# Lecture Notes: A Helical Minibinder on a Bacterial Transcriptional Regulator

The site studied here set a mixed chemical problem. Greasy side chains that would rather be buried sat among acidic glutamates, several arginines and polar glutamines. A binder had to cover the greasy patches without stranding charge in them, and to answer the charged groups without paying too much to pull them out of water. The target was a putative transcriptional regulator from bacteria, and the binder was a minibinder of 72 residues. Everything below, structures and outcomes alike, was computed by a structural model and never measured, so each effect is a likely but unverified prediction.

Target sequence: MLIAEVSQKYDITADTLRYYERIGLIPPVNRNASGIRDYTEEDCNWVHFIKCMRNAGLSIEVLVGYVTMFQQGNSTIKARKELLIEQRSQLAEKIKEMQQTLERLDKKICNL

Starting binder sequence: MSLKEVEEAVRKLAKEKGLSTAEFAEAFGKAIKKVRAKGDGDDYENYSFDEEKVLEAAYKEIEKMAEEKKKQ

Backbone model:
């Protein structure tokens, strides 16, 4: 899948996709015989994962650290798991706060 | 020096400073992003040079994070 299709499918500009690869947010994308980036299914799964995590509020820096550790192989499995558990806990706390805010809005609306 | 050796060294320092795994990952990722953000493809192909810059930047971030924790 070429970068234009990936850009349209995930609603991420081609420049942003190249930037993500450059800074290590997405693993290196192979190039075909013509020297053009050719995204595999695995590459697209990374794009989707990064988009989801960014939308959930995870920092670019934490995600670059995760992807870089992933590329080191099995020696980082424990550290990667610990990182994801920590991020999950922070996200769970944010969800609780958002639910409380939603309840406050409901009460405000109800009391009008 | 390989990026793997950099990761191991930075993680060791972060642990010695009492930082969490998330704080390590943030410092490490910030260093990589800082070194690679300009899009200088010629420089990142110099594996040894890029890794040393990542190490230096990551150590600086770890020290900064550790100092901020002491103020709490």
């Amino acid at each position: 899948m070429l970068i234009a299709e990936v850009s349209q499918k995930y609603d991420i500009t081609a420049d942003t996709l190249r930037y993500y690869e450059r800074i290590g947010l997405i693993p290196p994308v192979n190039r075909n015989a013509s020297g053009i980036r050719d995204y595999t299914e695995e590459d697209c799964n990374w794009v989707h994962f990064i988009k989801c995590m960014r939308n959930a509020g995870l920092s670019i820096e934490v995600l670059v650290g995760y992807v870089t550790m992933f590329q080191q192989g099995n020696s980082t499995i424990k550290a990667r798991k610990e990182l994801l558990i920590e991020q999950r806990s922070q996200l769970a706390e944010k969800i609780k706060e958002m639910q409380q805010t939603l309840e406050r809005l409901d009460k405000k609306i109800c009391n009008l | 020096m390989s990026l793997k050796e950099v990761e191991e060294a930075v993680r060791k320092l972060a642990k010695e400073k009492g930082l969490s795994t998330a704080e390590f990952a943030e410092a490490f990722g910030k260093a990589i992003k800082k070194v690679r953000a300009k899009g200088d493809g010629d420089d990142y192909e110099n594996y040894s040079f890029d890794e040393e810059k990542v190490l230096e930047a990551a150590y600086k971030e770890i020290e900064k994070m550790a100092e901020e924790k002491k103020k709490q």

In the starting model, two binder helices faced the target. On helix 1, Leu3 and Lys4 met target residues Thr68 and Gln72. Helix 2 did most of the work. Its first turn, around Thr21 and Ala22, lay by target Glu82, Leu83 and Glu86. Its middle, with Phe24, Ala25, Phe28 and Ile32, covered greasy ground that included target Met69, Leu83 and Val64. Near its end, Lys33 formed a salt bridge with target Glu61, and Arg36 lay against target Arg22 and Ile23. Each step below was compared with the baseline, meaning the best design up to that point.

1. The first replacement was Ala37Leu, near the end of helix 2. Next to the starting design, the variant was predicted to bind the target better, and it became the new baseline. Ala37 had made only slight contact with target Arg22 and Ile23. Leu37 lay firmly against both, and its backbone hydrogen-bonded to Arg22. The likely reason is size: leucine offers more greasy surface to Ile23 than alanine's single methyl group can.

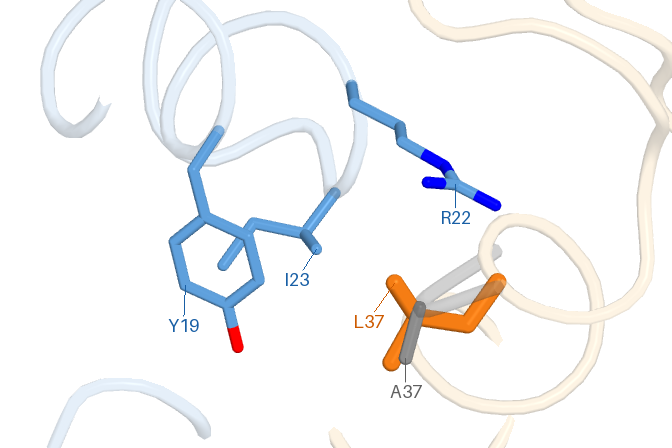
Close-up of Ala37Leu with target residues Tyr19, Arg22 and Ile23; the old side chain is gray, the new one orange and the target's residues blue. In every panel, a dashed line is a polar contact in that particular model; the text counts only contacts that most of the models share.

2. Next came Asp43Ser, in the loop after helix 2. With this replacement swapped in, the binder was expected to end up weaker, so the baseline stayed. Asp43 had no steady contact with the target, and the serine variant gave no reliable placement from which to read new ones. The contacts therefore do not explain the loss.

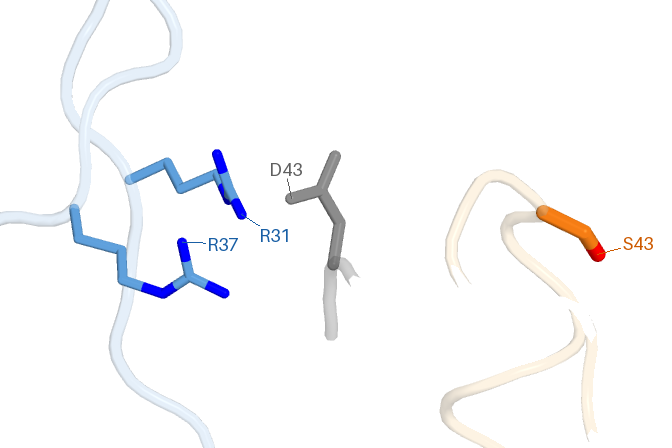
Close-up of Asp43Ser, with the variant laid onto the earlier design's pose, and target residues Arg31 and Arg37.

3. The third replacement was Glu7Asn, on helix 1. When it was modeled, the complex was predicted to be destabilized, and the baseline was kept. Glu7 had only grazed target Met69 and Thr76, and the asparagine variant could not be placed with confidence. Asparagine is shorter and uncharged, but contacts this slight do not show which difference mattered, if either did.

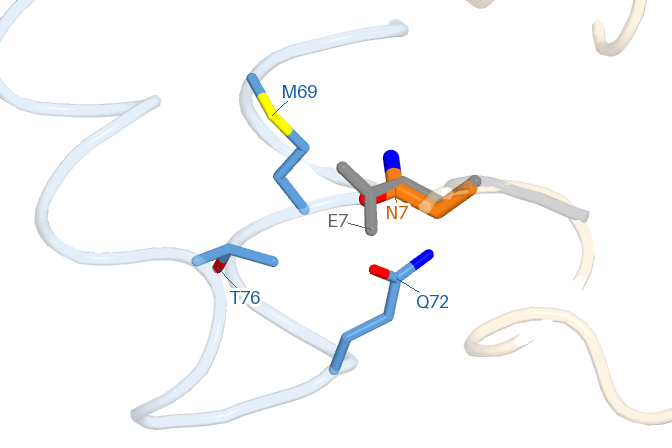
Close-up of Glu7Asn with target residues Met69, Gln72 and Thr76.

4. Lys33Tyr changed a residue in the second half of helix 2. Predicted outcome: loss of affinity, with the baseline unchanged. Lys33 had touched target Ile23 and held a salt bridge to target Glu61. No dependable pose emerged for the tyrosine variant. A plausible reason is charge: tyrosine has a polar hydroxyl but no positive charge with which to answer Glu61.

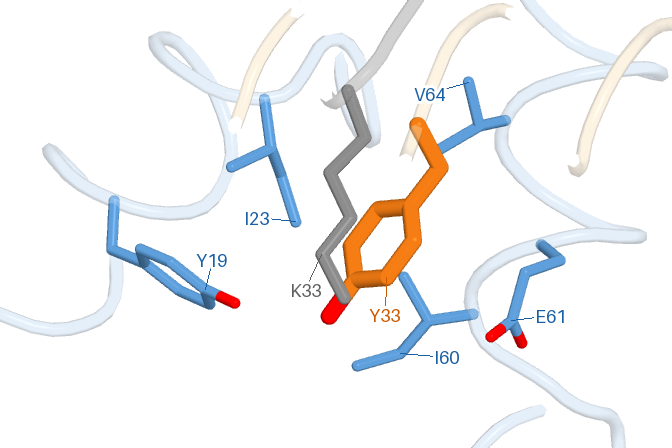
Close-up of Lys33Tyr with target residues Tyr19, Ile23, Ile60, Glu61 and Val64.

5. Lys33Phe tested the same position with a ring that lacked the hydroxyl. Next to the baseline, this variant too was predicted to bind worse, and it was not carried forward. The same contacts with Ile23 and Glu61 were at stake, and again the model offered no trustworthy placement. Both results fit the inference that the positive charge mattered here more than extra aromatic surface.

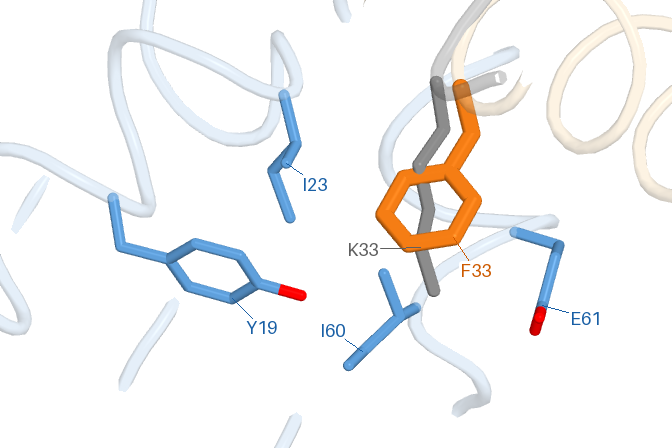
Close-up of Lys33Phe with target residues Tyr19, Ile23, Ile60 and Glu61.

6. Tyr44Ile fell in the loop beyond helix 2. With it in place, the binder was predicted to bind just as the baseline did, so the baseline stood. Tyr44 had rested on target Pro28 and Arg31, whereas Ile44 lay against target Arg22. Elsewhere, Glu7 gained contact with target Gln72 while Lys4 lost its backbone hydrogen bond to the same residue. These gains and losses may have roughly cancelled, which would suggest a loop position tolerant of different greasy shapes.

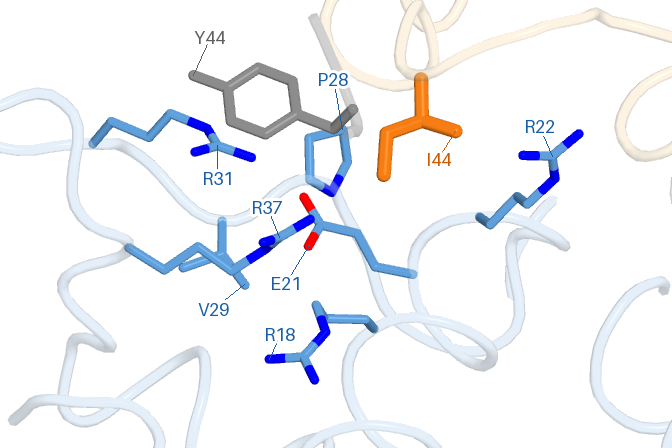
Close-up of Tyr44Ile with target residues Arg18, Glu21, Arg22, Pro28, Val29, Arg31 and Arg37.

7. Ser20His sat in the loop just before helix 2. When this replacement was modeled, the complex was predicted to be destabilized, and the baseline held. Ser20 had come only lightly near target Glu86. Histidine is much bulkier, and may have fitted poorly at the start of the helix, but the variant had no well-defined pose to confirm that.

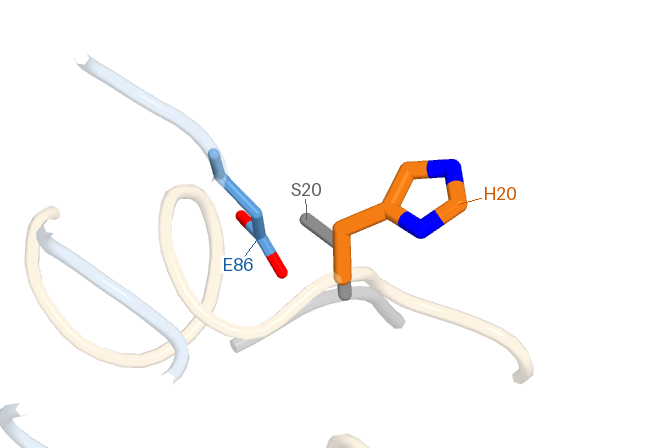
Close-up of Ser20His with target residue Glu86.

8. Arg36His lay near the end of helix 2. Predicted outcome: a large loss of affinity, and the baseline was retained. Arg36 had stretched over target Arg22, Ile23 and Gly24. The histidine variant could not be positioned reliably. Histidine is shorter, so it probably could not cover the same ground.

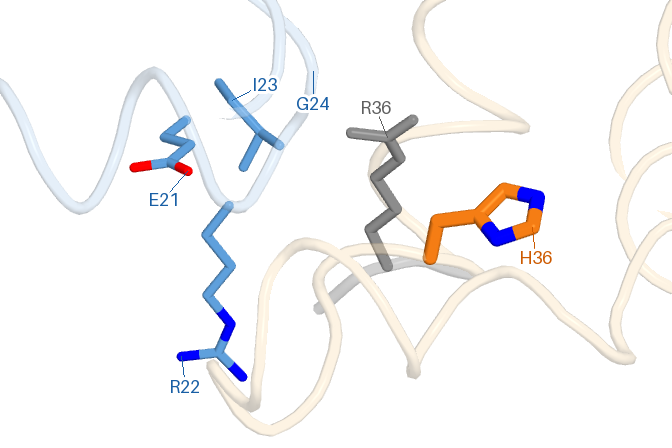
Close-up of Arg36His, with the variant laid onto the earlier design's pose, and target residues Glu21, Arg22, Ile23 and Gly24.

9. Arg36Gln offered a flexible, uncharged chain at the same place. Next to the baseline, it was predicted to bind far worse, and it was set aside. The contacts at risk were again those with Arg22, Ile23 and Gly24, and once more no firm pose resulted. Glutamine, like histidine, is shorter than arginine, so the two results agree that reach was probably important. Both also lack arginine's full charge, and the pair cannot separate these effects.

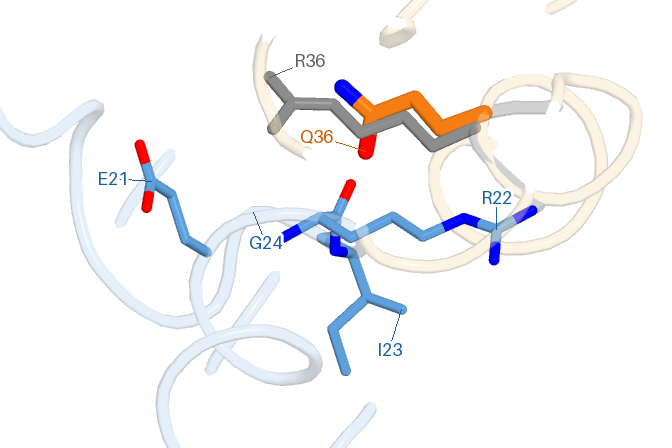
Close-up of Arg36Gln, with the variant laid onto the earlier design's pose, and target residues Glu21, Arg22, Ile23 and Gly24.

10. Asp43Met returned to the loop position tried earlier with serine. With methionine there, the binder was expected to perform just like the baseline, which stayed in place. Neither Asp43 nor Met43 had a steady contact with the target. That accords with the unchanged outcome, but it leaves the earlier loss with serine unexplained.

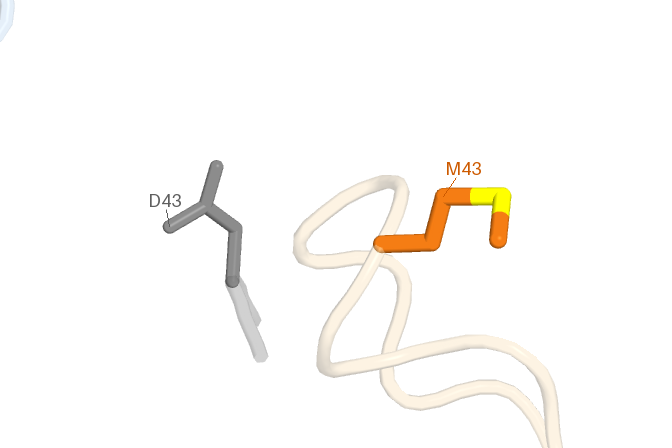
Close-up of Asp43Met, with the old binder laid onto the new pose; no target residue is close enough to be drawn.

11. Ala22His altered the first turn of helix 2. When it was modeled, the predicted stability of the complex was unaffected, and the baseline did not change. Ala22 had given a backbone hydrogen bond to target Glu86. His22 instead lay against target Val62, Leu83 and Glu86, while neighboring Thr21 lost its own backbone hydrogen bond to Glu86. The added surface may simply have paid for the lost hydrogen bonds.

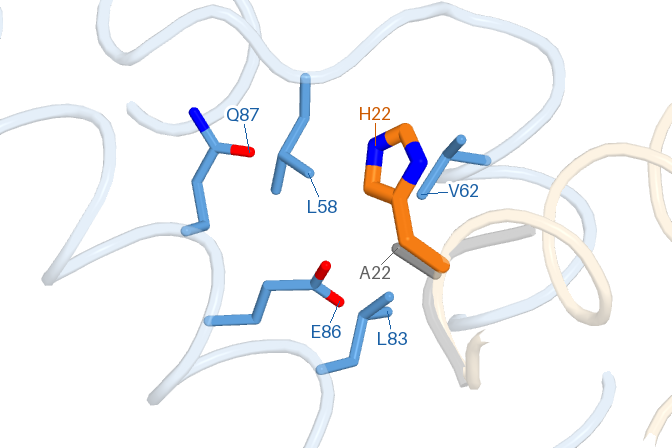
Close-up of Ala22His with target residues Leu58, Val62, Leu83, Glu86 and Gln87.

12. Gly29Met placed a long side chain midway along helix 2. Predicted outcome: a large loss of affinity, with no change to the baseline. Gly29 had lain close to target Glu61, Val64 and Gly65, touching them only lightly. The methionine variant yielded no convincing pose. Glycine has no side chain, so the likely trouble was a lack of room for one here.

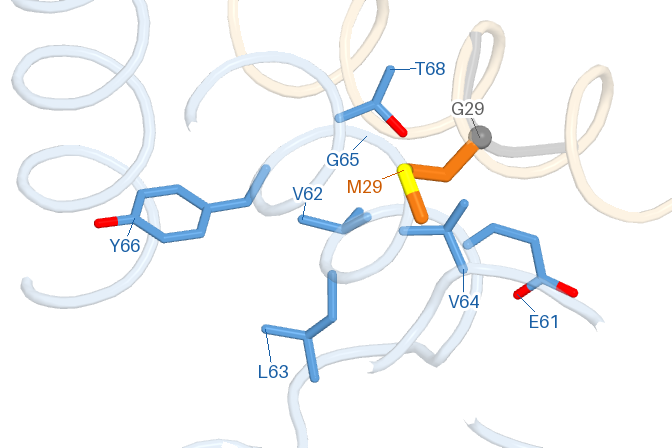
Close-up of Gly29Met, with the variant laid onto the earlier design's pose, and target residues Glu61, Val62, Leu63, Val64, Gly65, Tyr66 and Thr68.

13. Ala25Glu put an acid on the greasy face of helix 2. Next to the baseline, the variant was predicted to bind far worse, and it was dropped. Ala25 had nestled against target Leu83, and no reliable pose was found for Glu25. A negative charge is costly to bury beside a greasy side chain, which probably accounts for the loss.

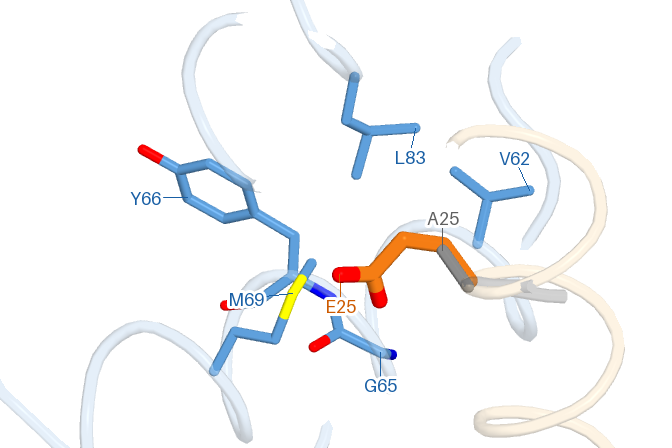
Close-up of Ala25Glu, with the variant laid onto the earlier design's pose, and target residues Val62, Gly65, Tyr66, Met69 and Leu83.

14. Glu45Trp was another replacement in the loop after helix 2. With tryptophan swapped in, the binder was predicted to be weaker, and the baseline remained. Glu45 had only skimmed target Arg31, and the variant's placement was uncertain. Tryptophan lacks the negative charge that suits an arginine, though so light a contact makes this a tentative reason.

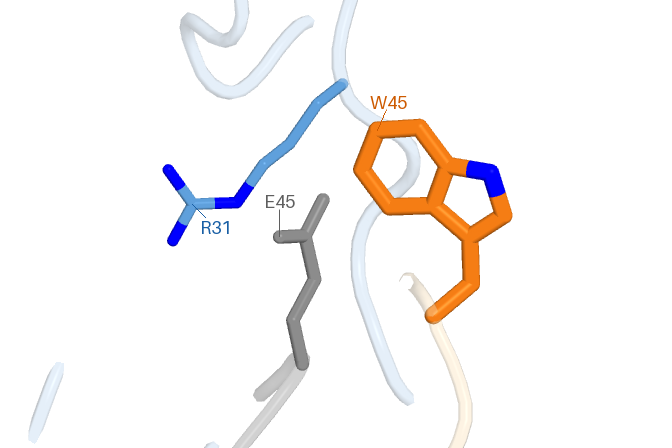
Close-up of Glu45Trp, with the variant laid onto the earlier design's pose, and target residue Arg31.

15. Thr21Arg changed the first residue of helix 2. When it was modeled, the complex was predicted to be strongly destabilized, and the baseline was kept. Thr21 had touched target Glu82 and Leu83, with a side-chain hydrogen bond to Glu82 and a backbone one to Glu86. An arginine might have been expected to please two glutamates, yet the model found no settled pose. The contacts do not say why; opposite charge alone was evidently not enough.

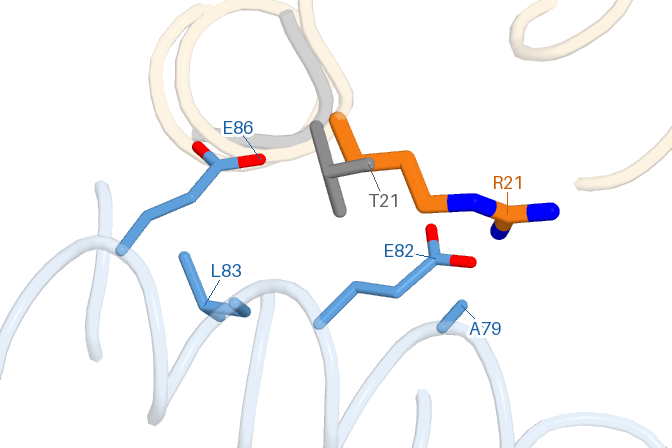
Close-up of Thr21Arg, with the variant laid onto the earlier design's pose, and target residues Ala79, Glu82, Leu83 and Glu86.

16. Thr21Ile tried a greasy, branched side chain at the same position. Predicted outcome: a gain of affinity, and this variant became the new baseline. Ile21 gave up both of threonine's hydrogen bonds but lay against target Glu82, Leu83 and Glu86. On helix 1, Leu3 gained a backbone hydrogen bond to target Gln72 as Lys4 lost one, and Glu7 settled against target Met69 and Gln72. Isoleucine's greasy surface suits Leu83, which may have outweighed the lost polar contacts.

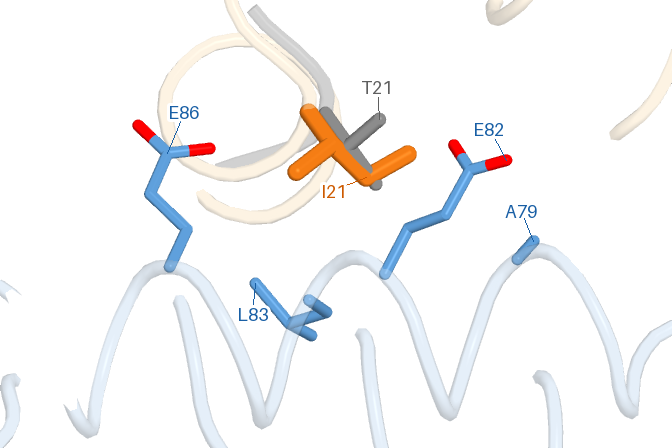
Close-up of Thr21Ile with target residues Ala79, Glu82, Leu83 and Glu86.

17. Ala22Gln went back to the second residue of helix 2. Next to the new baseline, the variant was predicted to bind equally well, so it did not displace it. The backbone hydrogen bond to target Glu86 survived, and the Gln22 side chain added hydrogen bonds to target Gln87 and Gln90. That these brought no predicted gain may reflect the cost of pinning down a long, flexible chain and taking it out of water.

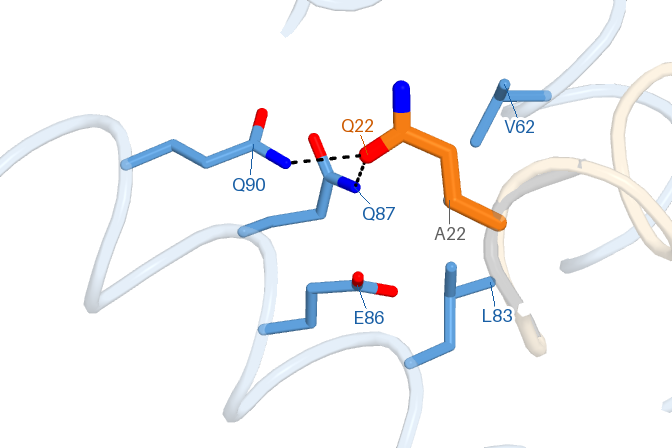
Close-up of Ala22Gln with target residues Val62, Leu83, Glu86, Gln87 and Gln90.

18. Leu37Gly stripped the side chain from the position changed in the first step. With glycine there, the binder was expected to be weaker, and the baseline kept its leucine. Leu37 had lain against target Arg22 and Ile23 and hydrogen-bonded to Arg22 through its backbone. Gly37 only brushed Tyr19, Arg22 and Ile23, and that bond was gone. Leu3 also lost its backbone hydrogen bond to Gln72, and Arg36 its contact with Gly24. The lost greasy surface probably contributed, in keeping with the first step.

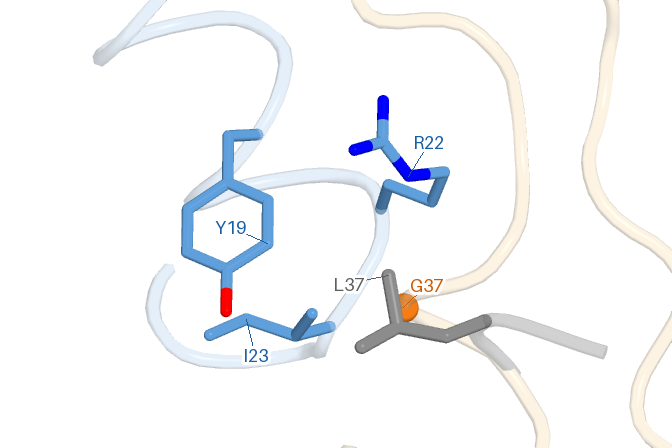
Close-up of Leu37Gly with target residues Tyr19, Arg22 and Ile23.

19. Ala22Ser placed a small hydroxyl where histidine and glutamine had been tried. When it was modeled, the complex was predicted to be stabilized, and the variant became the baseline. Ser22 kept the backbone hydrogen bond to target Glu86, and its side chain added hydrogen bonds to Glu86 and Gln87. Farther off, binder Tyr47 came to rest on target Pro28. Serine is short and polar, so it may have gained these bonds with less to immobilize than glutamine.

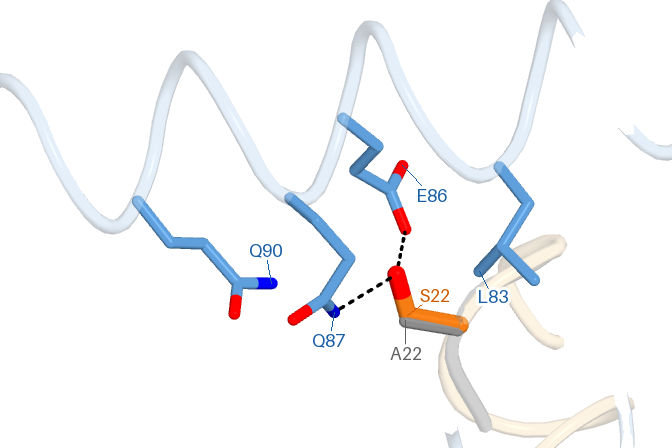
Close-up of Ala22Ser with target residues Leu83, Glu86, Gln87 and Gln90.

That last variant was the best design overall. It carried Thr21Ile, Ala22Ser and Ala37Leu, and was predicted to bind far better than the starting design, with a confidently modeled interface.

Final binder sequence: MSLKEVEEAVRKLAKEKGLSISEFAEAFGKAIKKVRLKGDGDDYENYSFDEEKVLEAAYKEIEKMAEEKKKQ

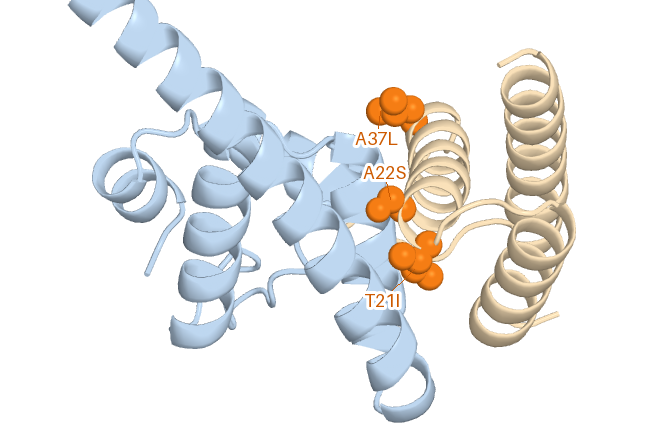
The whole final complex, with the target in pale blue, the binder in pale orange and the side chains that differ from the start shown as orange spheres.

What, then, did this target want from a binder? The predictions favored a second helix that was greasy where it met greasy target residues and charged or polar only where it had a partner. At position 21, isoleucine suited the ground around target Leu83 better than threonine, and arginine was strongly disfavored despite the nearby glutamates. At position 22, a small hydroxyl was favored beside Glu86 and Gln87, while alanine, histidine and glutamine ranked much alike behind it. At position 37, leucine was preferred over both alanine and glycine against Arg22 and Ile23.

Other positions were best left alone among the choices tried. Lysine at 33 kept its salt bridge to Glu61, which neither aromatic replacement could supply. Arginine at 36 outdid two shorter side chains. Position 25 called for something small and uncharged rather than an acid, and position 29 for glycine rather than a bulky chain. Leu3, Phe24, Phe28 and Ile32 also met the target in the final model, but they were never varied, so their importance remains an assumption.

The loop after helix 2 gave less certain lessons. Position 44 accepted tyrosine or isoleucine, and position 43 accepted methionine but not serine, for no visible reason. On balance, the predictions advised against burying unpaired charge, crowding the close-packed middle of helix 2, or trusting that added hydrogen bonds or opposite charges would improve binding by themselves.